Interviewer: What is the target, and where is the site?

Designer: It is a DUF971 domain-containing protein from Alphaproteobacteria. The site spans beta strands, neighbouring loops and part of a helix. The structures here are models, so every binding outcome is a prediction rather than a measurement.

Interviewer: The target sequence is: MSSTYQSFRIEWQGIRIEIRWAPNWTNSSKYPVAHLELISDGRVKLPVTETGYRSHFTSREAVEEHGGPVAFAIAWLDHEAQSETWQCHVDQGKQLSLF

The starting binder, an antibody Fv, is: VH: QVQLQQSDAELVKPGASVKISCKASGYTFDDRNMHWVKQKPEQGLEWIGYIDADSGKTKYNEKFKGKATLTADKSSSTAYMQLNSLTSEDSAVYFCKMDAVLYWGQGTTLTVSS VL: DIVMTQSQKFMSTSLGNRVSVTCKASQNVFNFLAWFQQKPGQSPKTLIYSASNRTSGVPDRFTGSGSGTDFTLTINNVQSEDLAEYFCQQYRSDSLTFGGGTKLEIK

Structure prediction before any mutation:
Amino acid sequence: MSSTYQSFRIEWQGIRIEIRWAPNWTNSSKYPVAHLELISDGRVKLPVTETGYRSHFTSREAVEEHGGPVAFAIAWLDHEAQSETWQCHVDQGKQLSLF
Amino acid sequence: QVQLQQSDAELVKPGASVKISCKASGYTFDDRNMHWVKQKPEQGLEWIGYIDADSGKTKYNEKFKGKATLTADKSSSTAYMQLNSLTSEDSAVYFCKMDAVLYWGQGTTLTVSS
Amino acid sequence: DIVMTQSQKFMSTSLGNRVSVTCKASQNVFNFLAWFQQKPGQSPKTLIYSASNRTSGVPDRFTGSGSGTDFTLTINNVQSEDLAEYFCQQYRSDSLTFGGGTKLEIK
Repeated sequence: MSSTYQSFRIEWQGIRIEIRWAPNWTNSSKYPVAHLELISDGRVKLPVTETGYRSHFTSREAVEEHGGPVAFAIAWLDHEAQSETWQCHVDQGKQLSLF
Repeated sequence: QVQLQQSDAELVKPGASVKISCKASGYTFDDRNMHWVKQKPEQGLEWIGYIDADSGKTKYNEKFKGKATLTADKSSSTAYMQLNSLTSEDSAVYFCKMDAVLYWGQGTTLTVSS
Repeated sequence: DIVMTQSQKFMSTSLGNRVSVTCKASQNVFNFLAWFQQKPGQSPKTLIYSASNRTSGVPDRFTGSGSGTDFTLTINNVQSEDLAEYFCQQYRSDSLTFGGGTKLEIK
């Protein structure tokens, strides 16, 4: 499948993340499907993925309503970071770094 | 067109191992996770885990740790699931699926016969 | 774990009627919900992603609605080929979980 991706790089909680965005992944005017990808540098864990890669098939409209793919990804990461699972992960990393 | 072609049905003895394949076409294999799902009659669908085809990293349902091993071969665009120490409880249809939601393989029936 | 519950295991209806299949998540999954159709002897087919978006080739008589924890798949003008089992699935987590399924019978 051939798609045009835009690529953005951000830093979130000290983690470098590539955001890839294809607003029409299917390349179809009749049945468009958008694709958003979050890829952490070094494939480190994120709140949305254990393995450092997260794929999200969605509508272009839903992402644009949040201000675009970067704004959407940051909001998504911020929200998921509120989980006890993520907070525990962050706290364990701090304990290990003291040694 | 995205296609996930799984290997043929298997009939195996208890205690054996089996390796089920899932050959992908119609998308860039390296750019997606491959998920695996178990379906037994009347028990519904159980998620086994996924492999990131690019990094080789995996995540497993705790229930299947030690039972299933997921691998991928980028050069052939093929994902594999090995099931070890087979028992009758492993008799099921197994599906690969591209990413979380969009495409399913045709399924591979595994029968463990004592 | 996010538990997905489909409270009705079986539903029966007549051709042309409207049916609604419900799905409840134990936690907020936003719109990260998919619906699958599985006909006897076949693999599942994705009908709906993002709670309400139909995939290519899915008739518009299939509609998905809801967000958060309560979701509905509605089938209008039920056809004989709609004889199948219908499953919901959340993908808010990268660990997927599925509803128990709802078998639709057409009398």

Numbering is sequential along each chain. Binder residues are marked heavy or light, and the rest are the target's. Does the first candidate, heavy G26N, leave affinity intact?

Designer: Predicted affinity actually increases, making this the running best. The glycine, in CDR-H1, only grazes target M1, and the asparagine has no lasting target contact. Heavy M98 also stops resting against F57, so the contacts don't explain the gain.

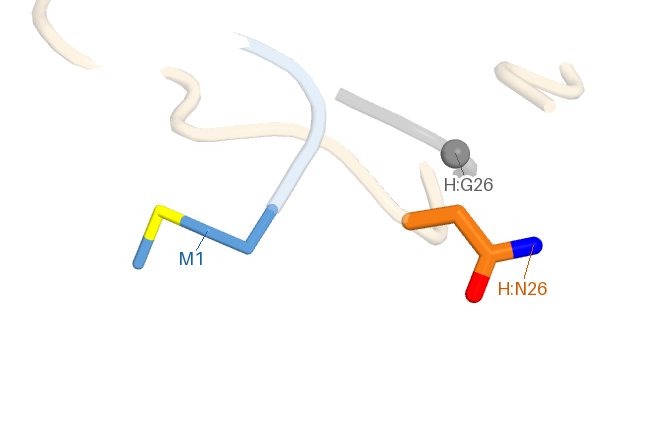
Heavy G26N near target M1, with the old side chain gray, the new one orange and target residues blue. In every panel, a dashed line is a polar contact in that particular model; only those that persist from model to model count as bonds in the text.

Interviewer: Briefly: light T55F/D94E and binding?

Designer: The pair improves predicted binding and is carried forward. In CDR-L3, light E94 keeps the aspartate's hydrogen bond to the E50 backbone, adds one to T49, and lies against T49 and R54. Light 55 loses a faint contact with Y31. Glutamate's longer reach plausibly helps, though neither substitution is tested alone.

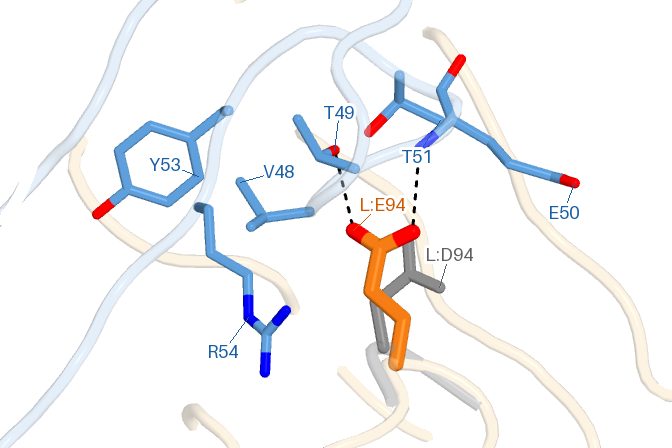
Light D94E with target T49, E50 and R54.

Interviewer: Does light F30I/Y49H make the association less stable?

Designer: Yes, far less stable in the prediction, so both are dropped. Light F30's contact with H79 on the helix disappears. Light Y49, a framework residue, covers V33, F57 and T58, whereas the histidine just brushes N27. The whole pose shifts, and the blame can't be divided.

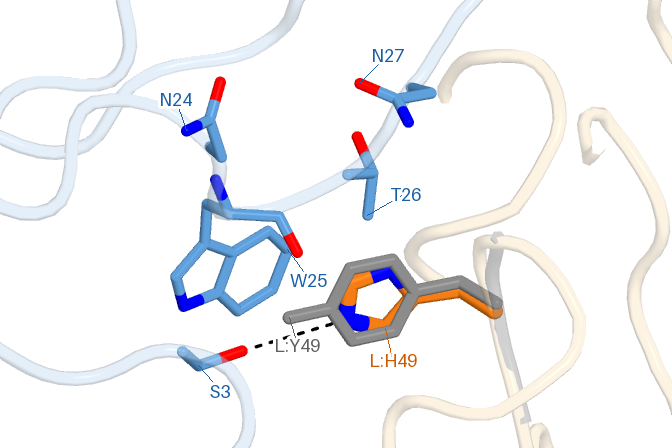
Light Y49H near target W25, T26 and N27, with the old binder laid onto the new pose.

Interviewer: Is light E94A likely to make the binder stickier?

Designer: No, it is predicted to be far less sticky, so the glutamate stays. The binder can no longer be placed reliably. Alanine has neither the length nor the carboxylate, which suggests that the hold on T49, E50 and R54 is an anchor.

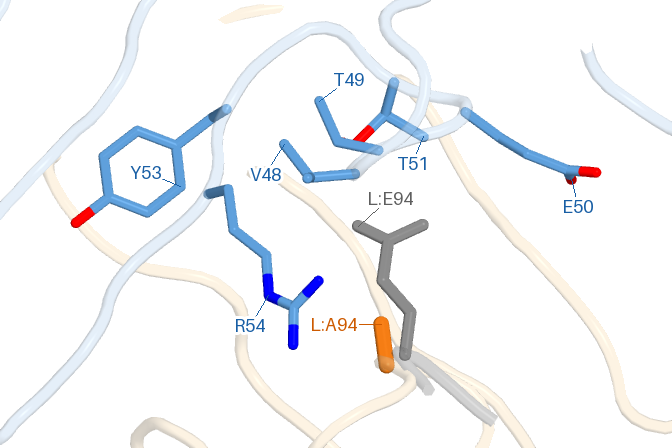
Light E94A laid onto the earlier design's pose, beside target T49, E50 and R54.

Interviewer: How does light S93I look for binding?

Designer: Poor; modelled binding deteriorates, and the serine stays. Both side chains merely skim R54, so the contacts offer no explanation. A bulky, branched residue might disturb the shape of CDR-L3.

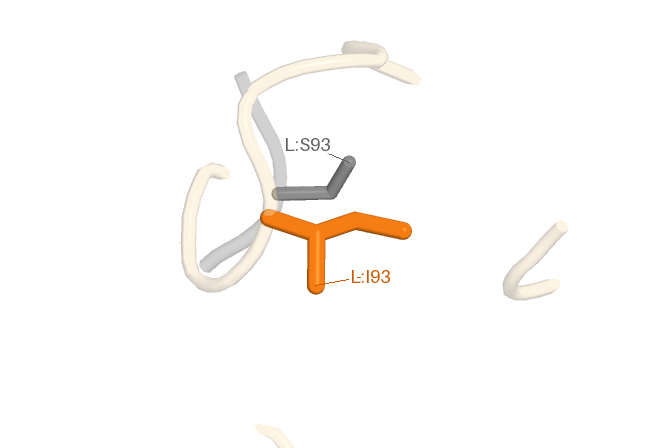
Light S93I, with no target residue close enough to draw.

Interviewer: Does heavy D99I with light F30P leave affinity intact?

Designer: No, predicted affinity drops sharply, and the pair is discarded. No dependable binding arrangement emerges. In the running best, heavy D99 in CDR-H3 hydrogen-bonds to S55 and sits against F57, while light F30 meets H79. Isoleucine cannot make that side-chain bond, and proline removes the aromatic ring and constrains the backbone. Either could be responsible.

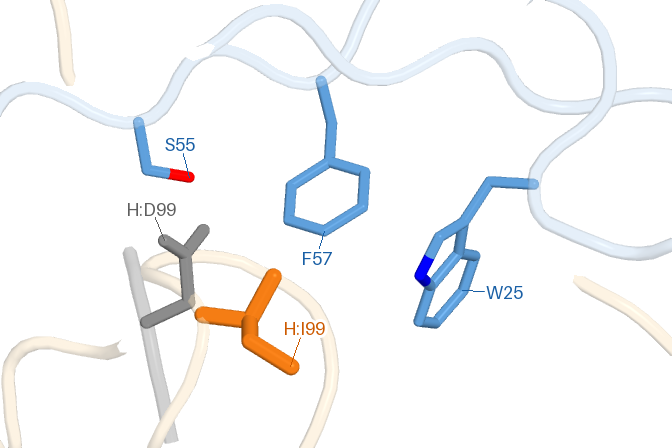
Heavy D99I laid onto the earlier design's pose, beside target W25, S55 and F57.

Interviewer: In short, heavy D54L and binding?

Designer: Little predicted effect, so the running best stands. The aspartate in CDR-H2 forms a salt bridge with R43, which leucine hardly reaches, while heavy D31 gains packing against Y53. The bridge may be dispensable because heavy D52 also pairs with R43.

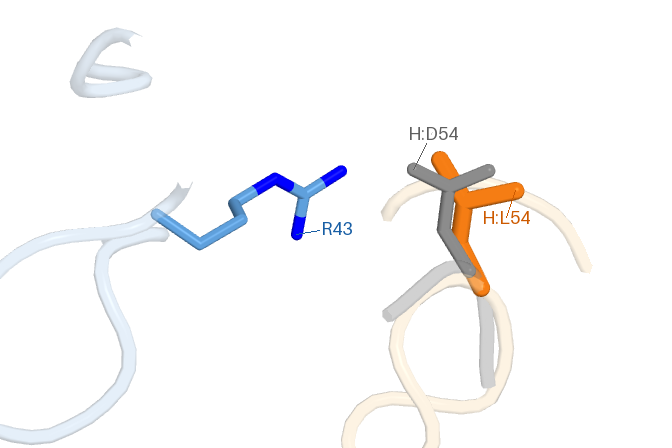
Heavy D54L beside target R43.

Interviewer: Does heavy D99R make the association less stable?

Designer: Yes, the computed association is much less stable, and the aspartate is retained. The model finds no convincing placement. A long, positive side chain probably cannot fit where the short acid bonds to S55, and this time the loss belongs to that position alone.

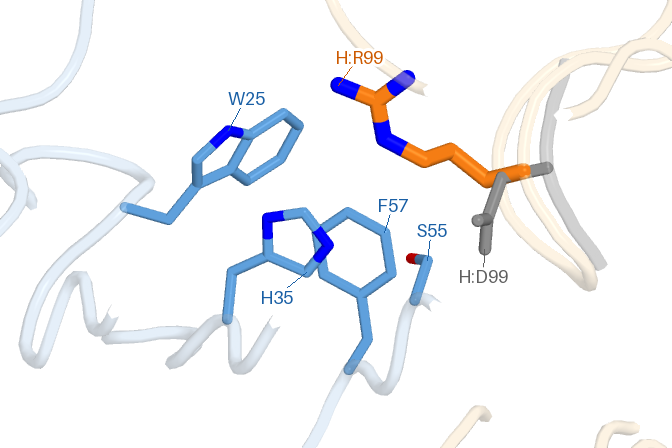
Heavy D99R laid onto the earlier design's pose, among target W25, H35, S55 and F57.

Interviewer: Is heavy R32Y with light Y91D likely to make the binder stickier?

Designer: Yes, it is predicted to be stickier, and both join the running best. Heavy R32 hydrogen-bonds to Y5, leans on H35 and forms a salt bridge with E37. The tyrosine keeps H35 and trades the others for packing and a hydrogen bond with W25. An aromatic ring with a polar tip may suit those target rings. Light 91 keeps its backbone hydrogen bond to R54, and its new negative charge might complement that arginine, so the credit could go to either.

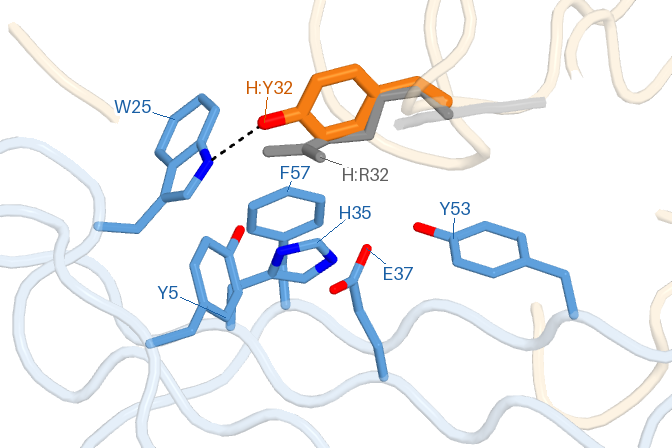
Heavy R32Y among target Y5, W25, H35 and E37.

Interviewer: How does heavy D52W with light N53T look?

Designer: Poor; predicted binding weakens, and neither is kept. Tryptophan spreads over R43, T51, G52 and Y53, but gives up the aspartate's salt bridge to R43, and heavy Y32 loses its packing against W25. Light 53 stays at the fringe of S59. The added bulk may not repay those losses.

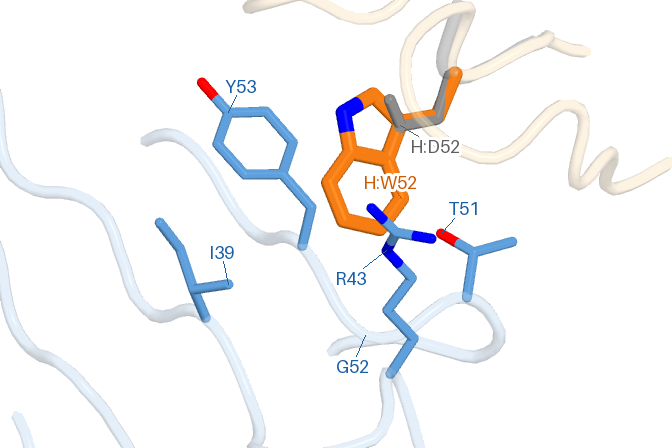
Heavy D52W with target R43, T51, G52 and Y53.

Interviewer: Does light F32I leave affinity intact?

Designer: Yes, expected affinity is about the same, so the phenylalanine stays. Its ring lies against H56 and W76, while isoleucine keeps only W76. Nearby, R54 gains a salt bridge with light D91 and loses packing with light E94. A smaller hydrophobic residue seems adequate here.

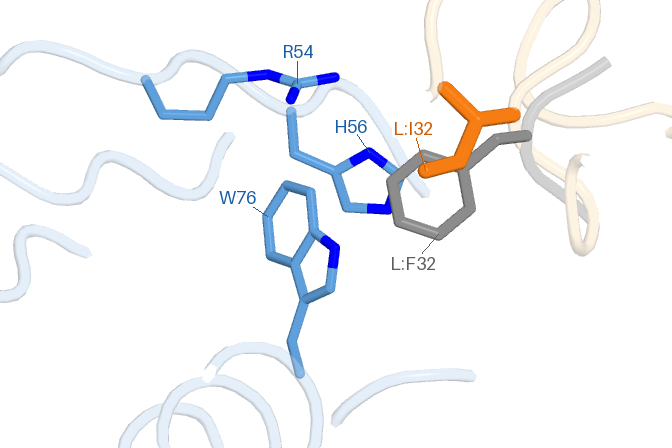
Light F32I with target R54, H56 and W76.

Interviewer: Briefly: light Y49T and binding?

Designer: No clear predicted effect, and it isn't adopted. The tyrosine's packing across V33, F57 and T58 shrinks to a glancing contact with V33, and light S56 leaves Y31. Light N53 gains a hydrogen bond to the T58 backbone, which may compensate.

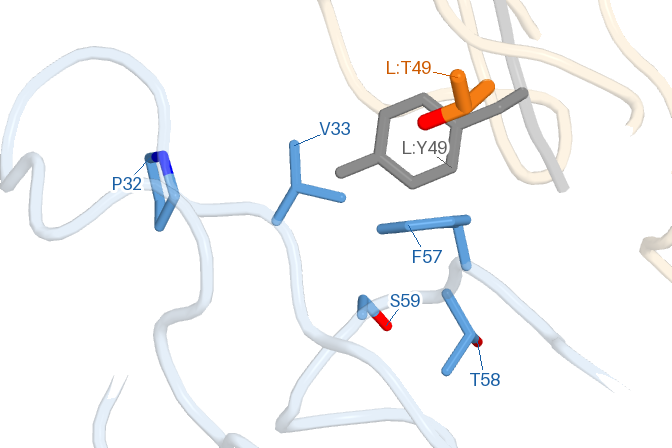
Light Y49T with target V33, F57 and T58.

Interviewer: Does heavy M98Y with light F32D make the association less stable?

Designer: Yes, modelled stability falls, so both are set aside. Light D32 touches and hydrogen-bonds to H56 but loses W76, and heavy 98 loses its marginal contact with W25. Heavy Y32's packing on W25, light S50's bond to the F57 backbone and light S56's contact with Y31 also go. A charge may be unwelcome beside W76, or the larger heavy Y98 may displace its neighbours.

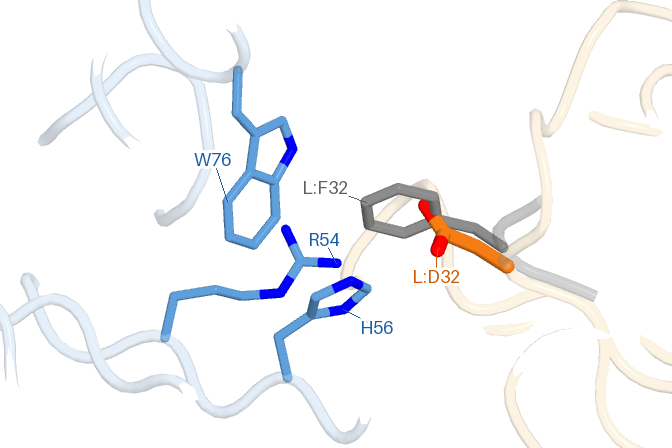
Light F32D with target R54, H56 and W76.

Interviewer: Is light Y49S/S50D likely to make the binder stickier?

Designer: No, predicted binding is about unchanged, and the running best stands. Light S49 keeps just a trace of contact with F57. Light 50 exchanges its hydrogen bond to the F57 backbone for bonding and packing with T58, and light N53 bonds to the T58 backbone. Polar contacts again appear to offset the missing ring.

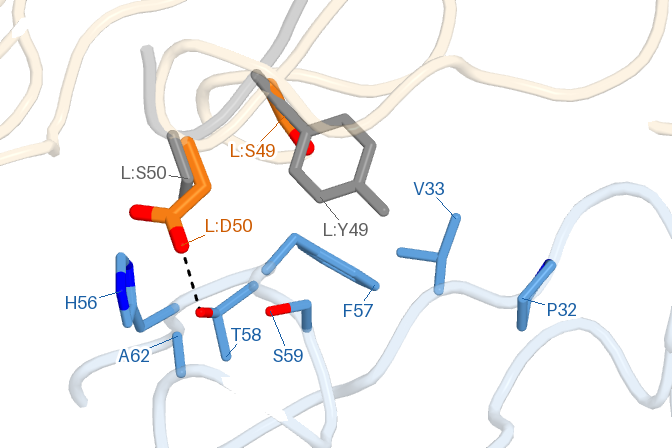
Light Y49S/S50D with target V33, F57, T58 and S59.

Interviewer: How does light R92N/S93V look for binding?

Designer: Unfavorable; computed binding declines, and the pair is dropped. Light 92 still bonds to R54 through its backbone, but neutral asparagine loses the salt bridge to E80. Light 93 still only skims R54. The lost charge is a plausible cause, but so is valine, since the similarly branched isoleucine hurts on its own.

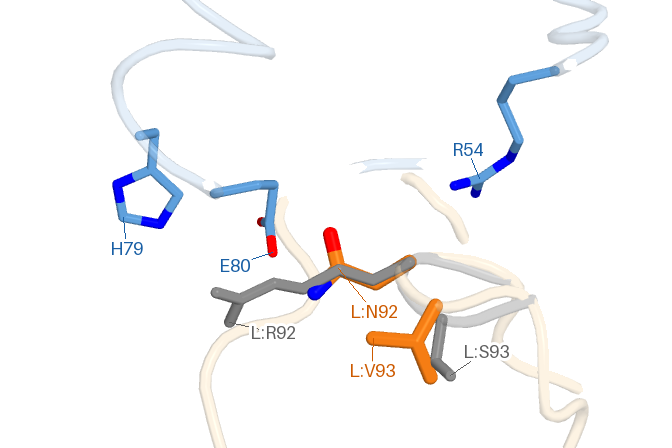
Light R92N/S93V with target R54, H79 and E80.

Interviewer: Does light Y49H/E94I leave affinity intact?

Designer: No, predicted affinity drops, so neither goes forward. Histidine retains only V33. Isoleucine rests against R54 but loses the hydrogen bonds to T49 and E50. Other contacts rearrange, with light S50 switching from the backbone of F57 to that of S59. The result fits a need for polar contacts at light 94, though histidine may contribute.

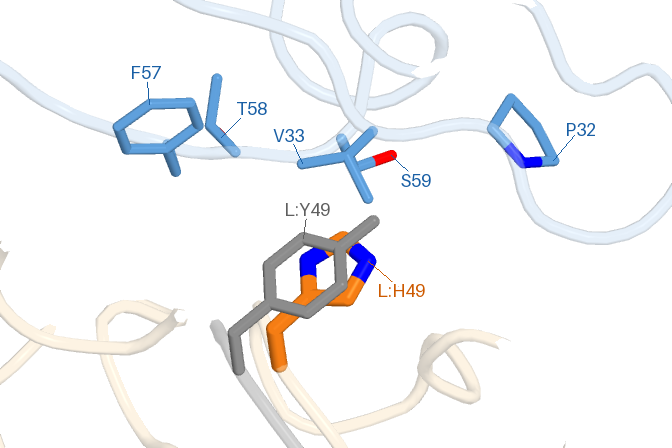
Light Y49H with target V33, F57, T58 and S59.

Interviewer: And light S50G, briefly?

Designer: Essentially no effect on predicted binding, so the serine remains. Glycine gives up the hydrogen bond to the F57 backbone and makes no persistent contact, suggesting that this bond adds little.

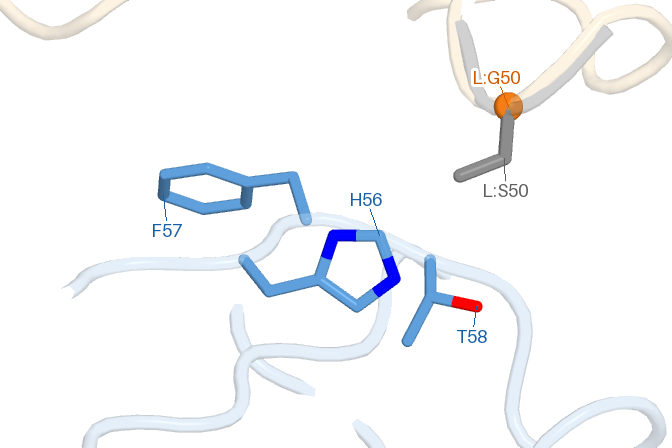
Light S50G with target H56, F57 and T58.

Interviewer: Which design is best overall?

Designer: The one carrying heavy G26N/R32Y and light T55F/Y91D/D94E. It is predicted to bind far better than the start, with a confidently modelled interface. Its sequence is: VH: QVQLQQSDAELVKPGASVKISCKASNYTFDDYNMHWVKQKPEQGLEWIGYIDADSGKTKYNEKFKGKATLTADKSSSTAYMQLNSLTSEDSAVYFCKMDAVLYWGQGTTLTVSS VL: DIVMTQSQKFMSTSLGNRVSVTCKASQNVFNFLAWFQQKPGQSPKTLIYSASNRFSGVPDRFTGSGSGTDFTLTINNVQSEDLAEYFCQQDRSESLTFGGGTKLEIK

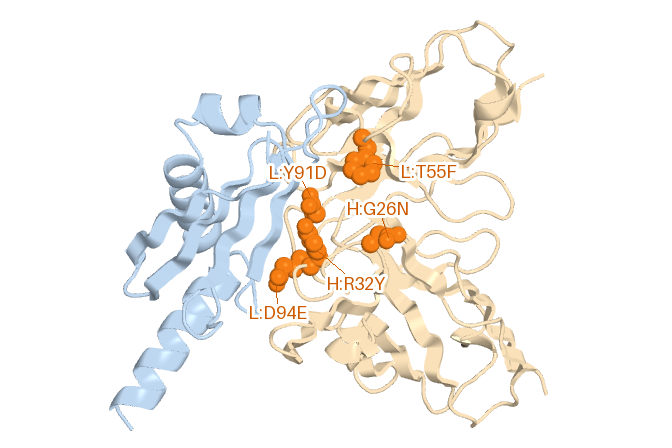
The whole final complex, with the target pale blue, the binder pale orange and side chains that differ from the start as orange spheres.

Interviewer: What does this target want from a binder?

Designer: The predictions most clearly favor a short acid at heavy 99, bonding to S55, and a longer one at light 94, reaching T49 and E50. They also favor a hydrophobic residue at light 32 against W76, with phenylalanine or isoleucine serving. Paired substitutions give more tentative support to tyrosine at heavy 32 by W25 and H35, aspartate at light 91 near R54, phenylalanine at light 30 on H79, and salt bridges from heavy D52 to R43 and light R92 to E80.

Heavy 54 and light 50 tolerate change, and light 49 accepts small polar residues, although both candidates with histidine there fare worse. The predictions argue against arginine at heavy 99, nonpolar residues at light 94 and branched hydrophobic residues at light 93, and, less certainly, against tryptophan at heavy 52 or aspartate at light 32.